# Substitutions in a minibinder against Cas2

The target is the CRISPR-associated endoribonuclease Cas2 from Actinomycetota.

Target sequence: MSLDDVRRYLIAYDVSDDVRRTRVAKKLESYGDRVQYSVFVVDARPAKILRLRAELTDMINQGTDSILFCDLGTLRERASRSLDVIGQGRPITGHGPAIL

Starting binder sequence: NEIYLKLVKKSLENVLEEFESETNSKEVKEEGEFVFNKLIELFEEWAEEMEKKGKLTYKNVAKFMRIMKKLLSIAFKLAEKEQ

Predicted complex (target, then binder):
């Protein structure tokens, strides 16, 4: 039961090559759930997200492909927001857009 | 860069306002606004990197914006399911 640093990410990709696109989707399926044609939800600790980013970087053509990682915060912060949101947190950095 | 930021903000604001007009849930509205702000932060970082590579163009901004609008829409749908 990992409560304190599991984060939710929305991950969207724009990969035009059919072979690479299929590989990206299958990798994301091993980490999380598809919610739209080119969009996944992944709930994972930072270390696991870093591994995912590295694996996807190895799969894509960085000149033509794009993958966007949108960090939605920890599952704990999200539950707190539902109950009583007090101001904004500090800006979240280090997990911003990845131009792969 | 500032011109592209204005275009992206306006486009995402239109999506945010449309979804907010369709829900009475404070929690759904707050999640949408949270994701909106995250997407603006992501665009700023992405645009800076694209500018360094000489790839900050209207075509690339439009592609990135399409993805961001999709993410914002999906975030609203997920928040509504959690209600």
């Amino acid at each position: 039961m990992s409560l304190d640093d599991v984060r939710r990410y929305l991950i969207a990709y724009d990969v035009s090559d059919d072979v690479r696109r299929t590989r990206v989707a299958k990798k994301l399926e091993s980490y999380g759930d598809r919610v739209q044609y080119s969009v996944f939800v992944v709930d994972a600790r930072p270390a696991k997200i870093l591994r995912l980013r590295a694996e996807l970087t190895d799969m894509i053509n960085q000149g033509t492909d794009s993958i966007l990682f949108c960090d939605l915060g920890t599952l704990r912060e999200r539950a707190s927001r539902s109950l009583d949101v007090i101001g904004q947190g500090r800006p979240i950095t280090g997990h911003g857009p990845a131009i792969l | 860069n500032e011109i592209y930021l204005k275009l992206v903000k306006k486009s995402l604001e239109n999506v945010l306002e449309e979804f907010e007009s369709e829900t009475n849930s404070k929690e759904v509205k707050e999640e949408g606004e949270f994701v909106f702000n995250k997407l603006i932060e992501l665009f700023e970082e992405w645009a800076e990197e694209m500018e360094k590579k000489g790839k900050l163009t209207y075509k690339n901004v439009a592609k990135f914006m399409r993805i961001m609008k999709k993410l914002l829409s999906i975030a609203f749908k997920l928040a509504e399911k959690e209600q």

All structures and effects are computed rather than measured, with each effect drawn from a comparison of predicted interfaces.

## L78F

Binder L78, in helix 3, only grazes target L10 and V41. Phenylalanine here is expected to reduce affinity, so the starting design remains the parent. The model cannot place this variant confidently, perhaps because the ring is too bulky.

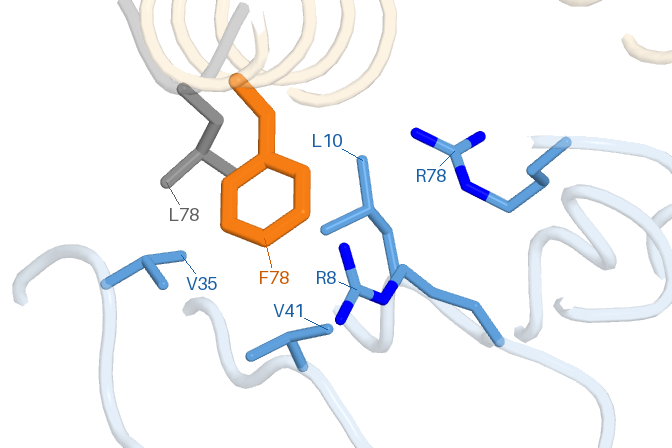
L78F near target L10, V35 and V41, with the old side chain gray, the new one orange and target residues blue. Only one of the repeated predictions is pictured each time, with dashes for its possible hydrogen bonds; the text counts only contacts that most of the models share.

## I67L

In helix 3, binder I67 rests against target L68. Its isomer leucine is expected to enhance affinity, and this design becomes the parent. L67 reaches target A12, Y13, D14 and S66 as well as L68, while the binder shifts and loses contacts with target P97 and I99. Branching farther from the backbone probably fits these strands better.

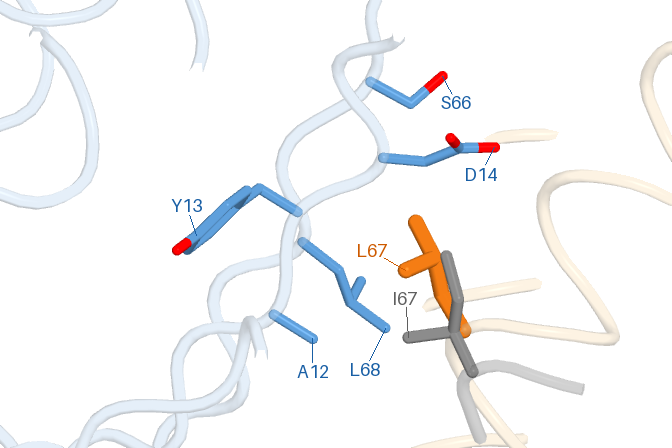
I67L among target A12, Y13, D14, S66 and L68.

## L67D

Aspartate replaces binder L67, which spans the target patch around A12 and L68. A large reduction in affinity is expected, and leucine stays. No reliable binding arrangement emerges; burying a negative charge beside target D14 is probably costly.

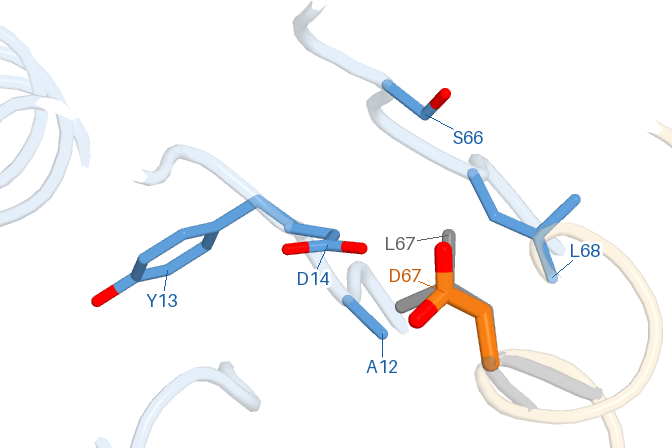
L67D laid onto the parent's pose, with target A12, D14 and L68.

## F34Y

Binder F34, in helix 2, lies against target L72. Adding a hydroxyl to make tyrosine is expected to reduce affinity, so the parent stands. Y34 touches target L72 and R81, but binder L67 loses target S66 and L68, suggesting that the cost arises elsewhere in the interface.

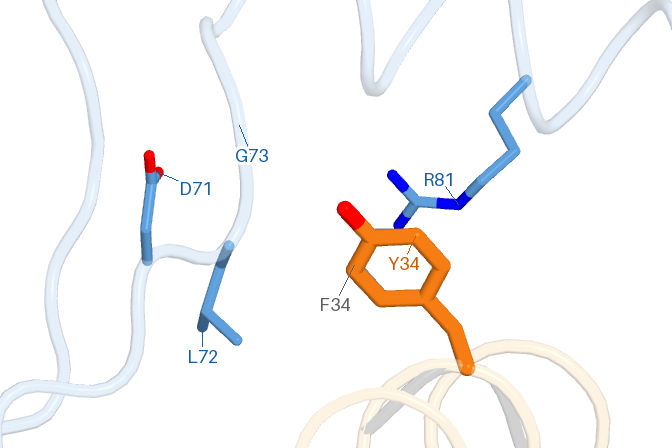
F34Y near target L72 and R81, with the parent laid onto the new pose.

## F34R and K38A

Two helix 2 positions change: binder F34, on target L72, becomes arginine, and binder K38, which skims target C70 and D71, becomes alanine. Together they are expected to reduce affinity sharply, and neither is kept. R34 still touches target L72 and hydrogen-bonds to its backbone, but sits near target R78 and R81; A38 has no stable contact. Charge repulsion is plausible, although the two effects cannot be separated.

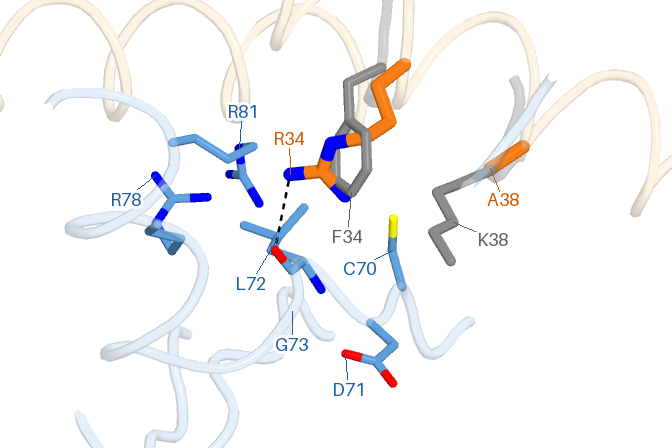
F34R and K38A with target C70, D71, L72, R78 and R81.

## I74Y

Binder I74, in helix 3, contacts target Q36 and V39. With tyrosine, affinity is expected to fall, and the substitution is dropped. Y74 meets target L10, V35 and Q36 in a shifted pose, so the ring may displace the helix.

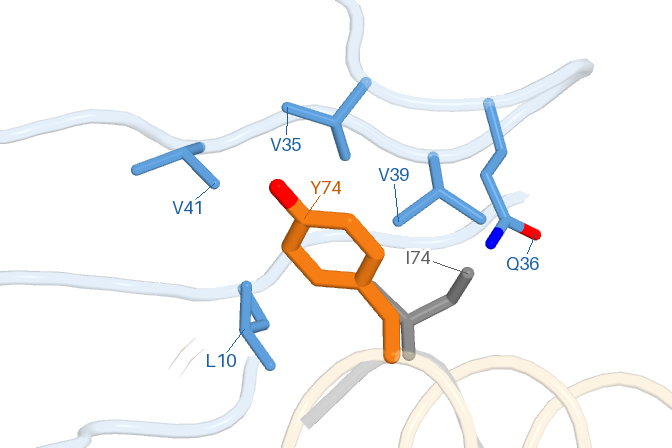
I74Y beside target L10, V35, Q36 and V39.

## R66K and L71I

In helix 3, lysine replaces binder R66, which brushes target D14, and isoleucine replaces binder L71, which contacts target L10, A12 and L68. The pair is expected to enhance affinity greatly, and both enter the parent. K66 still only brushes D14, whereas I71 covers target L10, I11, A12 and C70. Better nonpolar packing is a plausible cause, but neither substitution is isolated.

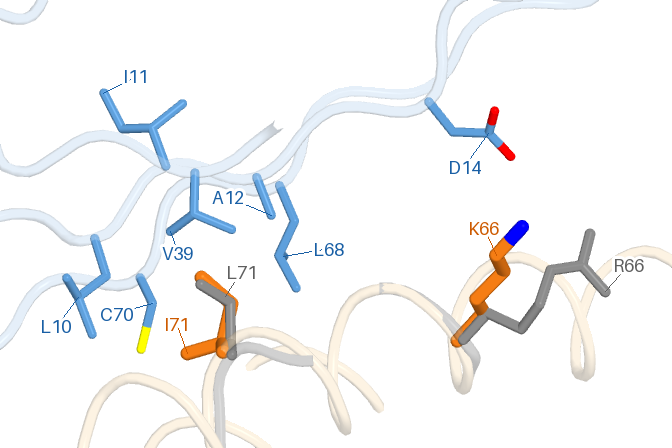
R66K and L71I with target L10, I11, A12, D14 and C70.

## F34M

Binder F34 now touches target L72 and R81. Exchanging it for methionine is expected to reduce affinity, so phenylalanine remains. M34 leaves both partners for target I92, which suggests that a flexible chain holds this site less well than a flat ring.

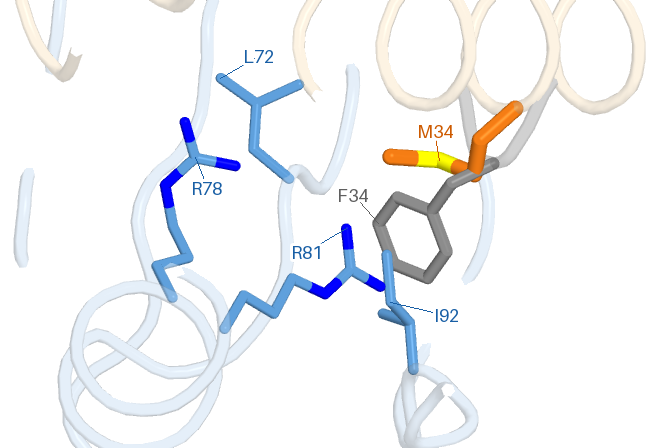
F34M with target L72, R78, R81 and I92.

## K38R and I71W

Binder K38, marginally in contact with target C70 and D71, becomes arginine, while binder I71, seated on target L10, I11, A12 and C70, becomes tryptophan. Expected affinity drops steeply, and the parent is retained. The complex is no longer confidently modelled. Tryptophan probably overfills the site, though K38R may contribute.

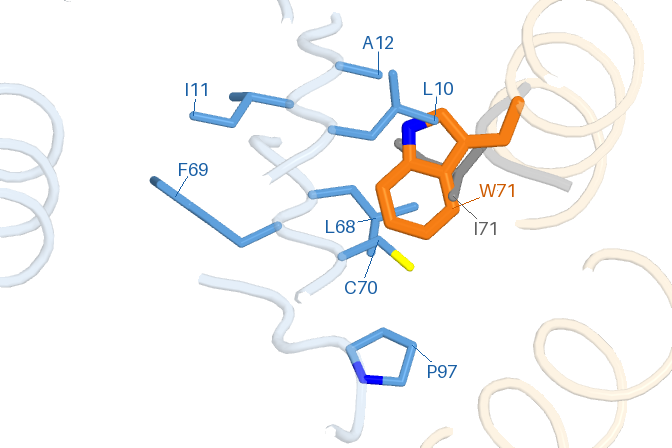
I71W among target L10, I11, A12 and C70.

## K26S

Binder K26, in helix 2, has no persistent target contact. Serine is expected to leave affinity about the same and is not adopted. S26 also lacks a partner, consistent with a position outside the interface, although binder K66 gains a salt bridge to target D14.

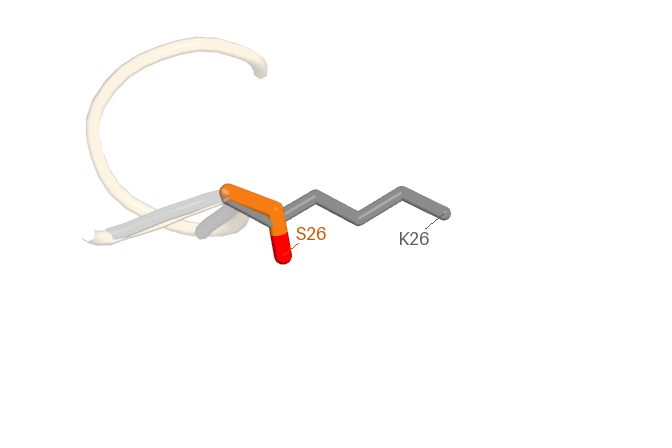
K26S with the parent laid onto the new pose and no target residue near enough to draw.

## L78V

In the current parent, binder L78 leans on target V35. Shortening it to valine is expected to reduce affinity greatly, so leucine is kept. V78 still touches V35, and binder K66 and L67 gain contacts with target D14 and I67, respectively. The contacts do not explain the loss; valine's lower helix propensity might.

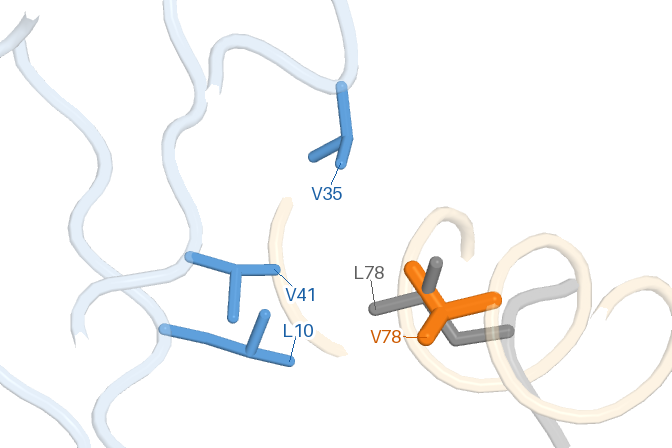
L78V near target L10, V35 and V41.

## I74G

Glycine removes the side chain of binder I74, which lies across target V35, Q36 and V39. Enhanced affinity is expected, making this design the parent. G74 scarcely reaches those residues, but binder V35 gains contact with target L72, and binder K66 forms a salt bridge with target D14. Less bulk may let the helices settle more favorably.

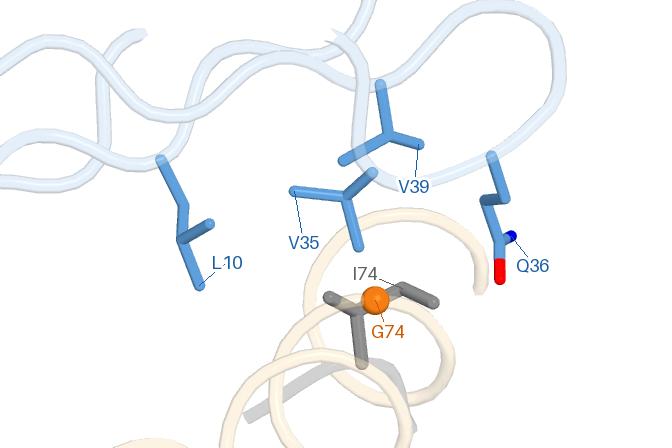
I74G facing target V35, Q36 and V39.

## F36Y

Binder F36, in helix 2, makes no lasting contact with the target. Tyrosine brings no appreciable change in expected affinity and is not carried forward. Y36 is likewise unengaged, which probably explains the tolerance.

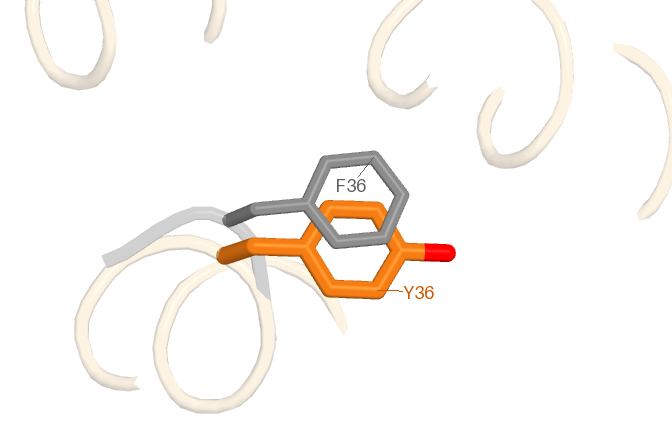
F36Y, with no target residue close enough to show.

## K77A

Binder K77, in helix 3, sits against target V35. Trimming it to alanine is expected to preserve affinity, and the parent is unchanged. A77 touches target Q36, to which the backbone of binder G74 now hydrogen-bonds, possibly compensating for the lost contact.

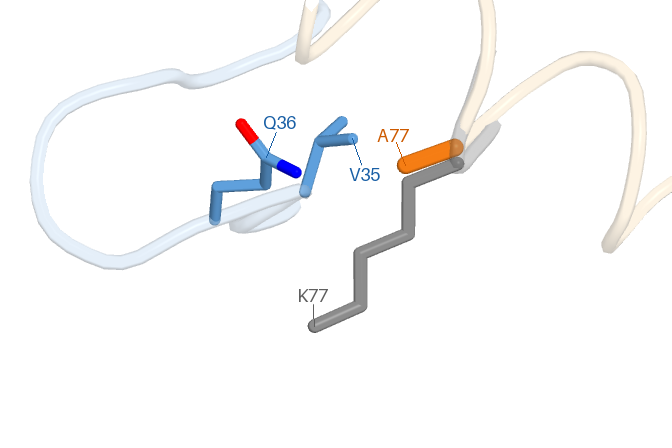
K77A beside target V35 and Q36.

## E17K and E82N

Lysine replaces binder E17, a helix 1 residue without a steady target partner, and asparagine replaces binder E82, which forms a salt bridge from helix 3 to target R8. Expected affinity is essentially unaltered, and neither is retained. Neither new residue engages the target, so this terminal bridge appears dispensable, unless the two effects cancel.

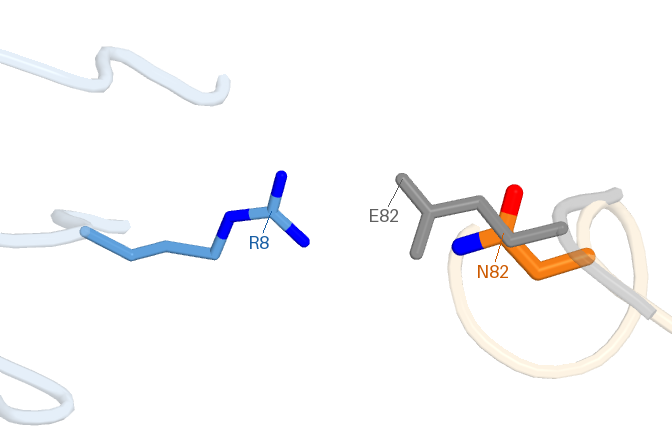
E82N with target R8.

## K66S

Binder K66 lies against target D14 and pairs with its charge. Serine is expected to make little difference to affinity, so lysine stays. S66 has no stable target contact, suggesting that this salt bridge adds little.

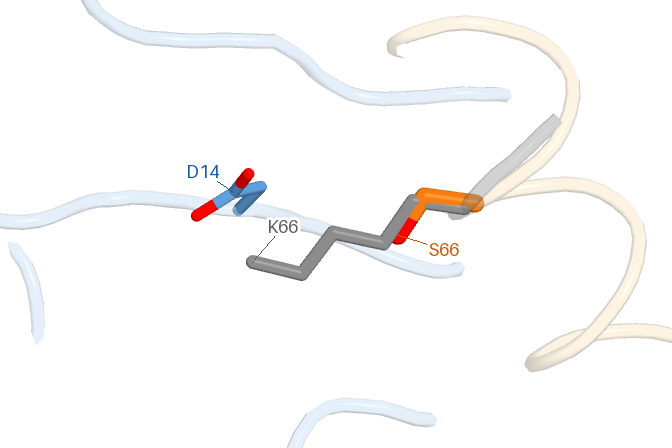
K66S with target D14.

## G74A

Alanine adds a methyl group to binder G74, which just reaches target V35, Q36 and V39. Affinity is expected to hold steady, and the parent keeps glycine. A74 contacts all three, and the backbones of binder A74 and K70 hydrogen-bond to target Q36. The site seems to accommodate a methyl group without benefiting from it.

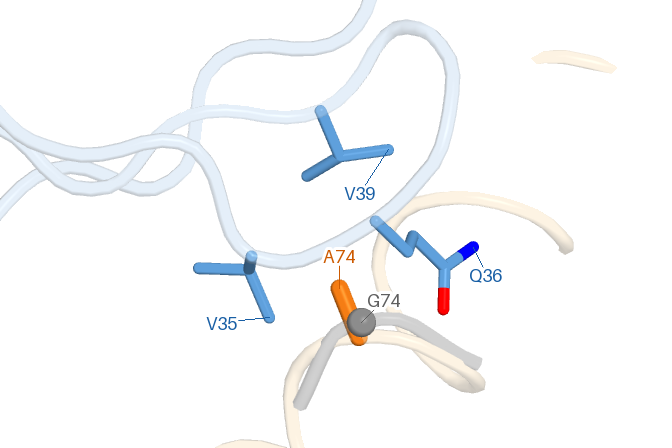
G74A facing target V35, Q36 and V39.

## E31L and L67A

Binder E31, which bridges from helix 2 to target R78 and R81, becomes leucine. Binder L67, in contact with target A12, Y13, S66, L68 and I99, becomes alanine. This design is expected to reduce affinity and is set aside. L31 only grazes target R81, and A67 keeps only target L68. Binder L39, W46 and K66 also lose packing, although binder L78 gains target R8. Lost charge pairing, lost packing or both could be responsible.

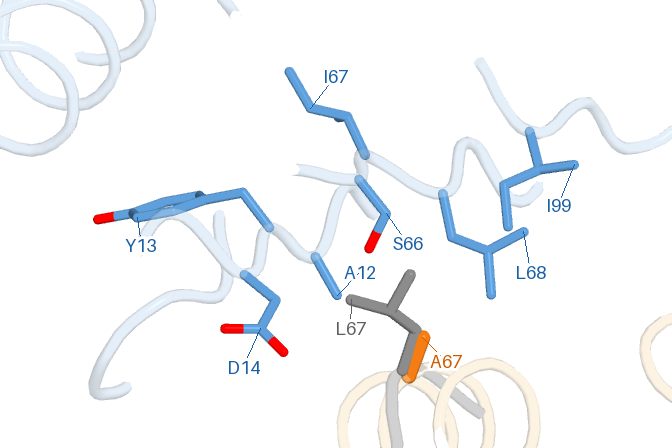
L67A among target A12, Y13, S66, L68 and I99.

## The final design and what the target favors

The best design carries R66K, I67L, L71I and I74G. Its interface is confidently predicted, and its expected affinity is far above that of the start.

Final sequence: NEIYLKLVKKSLENVLEEFESETNSKEVKEEGEFVFNKLIELFEEWAEEMEKKGKLTYKNVAKFMKLMKKILSGAFKLAEKEQ

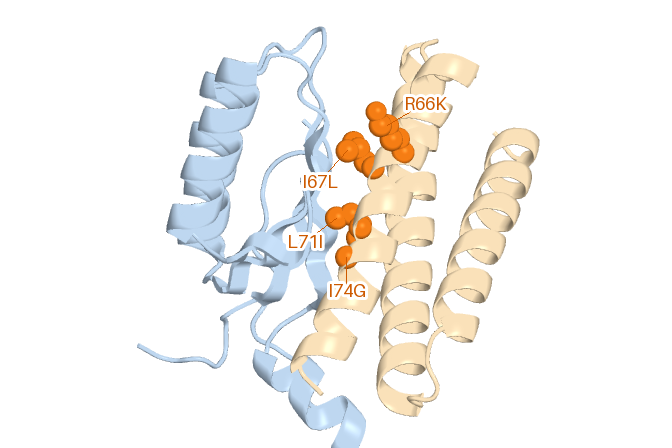
The final complex, with the target pale blue, the binder pale orange and side chains that differ from the start as orange spheres.

The predictions favor medium-sized aliphatic side chains along binder helix 3, facing the target's strands: leucine at 67 against target A12, Y13 and L68; isoleucine at 71, introduced alongside R66K, against target L10, I11, A12 and C70; and leucine at 78 against target V35 and V41. Binder position 74 does best when small, as glycine or alanine. In helix 2, they favor phenylalanine at 34 against target L72 and R81, and possibly glutamate at 31 opposite target R78 and R81.

Binder positions 17, 26, 36, 66, 77 and 82 tolerate the substitutions tried, even where a salt bridge is lost. The predictions disfavor aspartate at 67, tyrosine at 74, phenylalanine or valine at 78, and tyrosine or methionine at 34. Paired substitutions also argue, less directly, against arginine at 34, tryptophan at 71, and leucine at 31 combined with alanine at 67.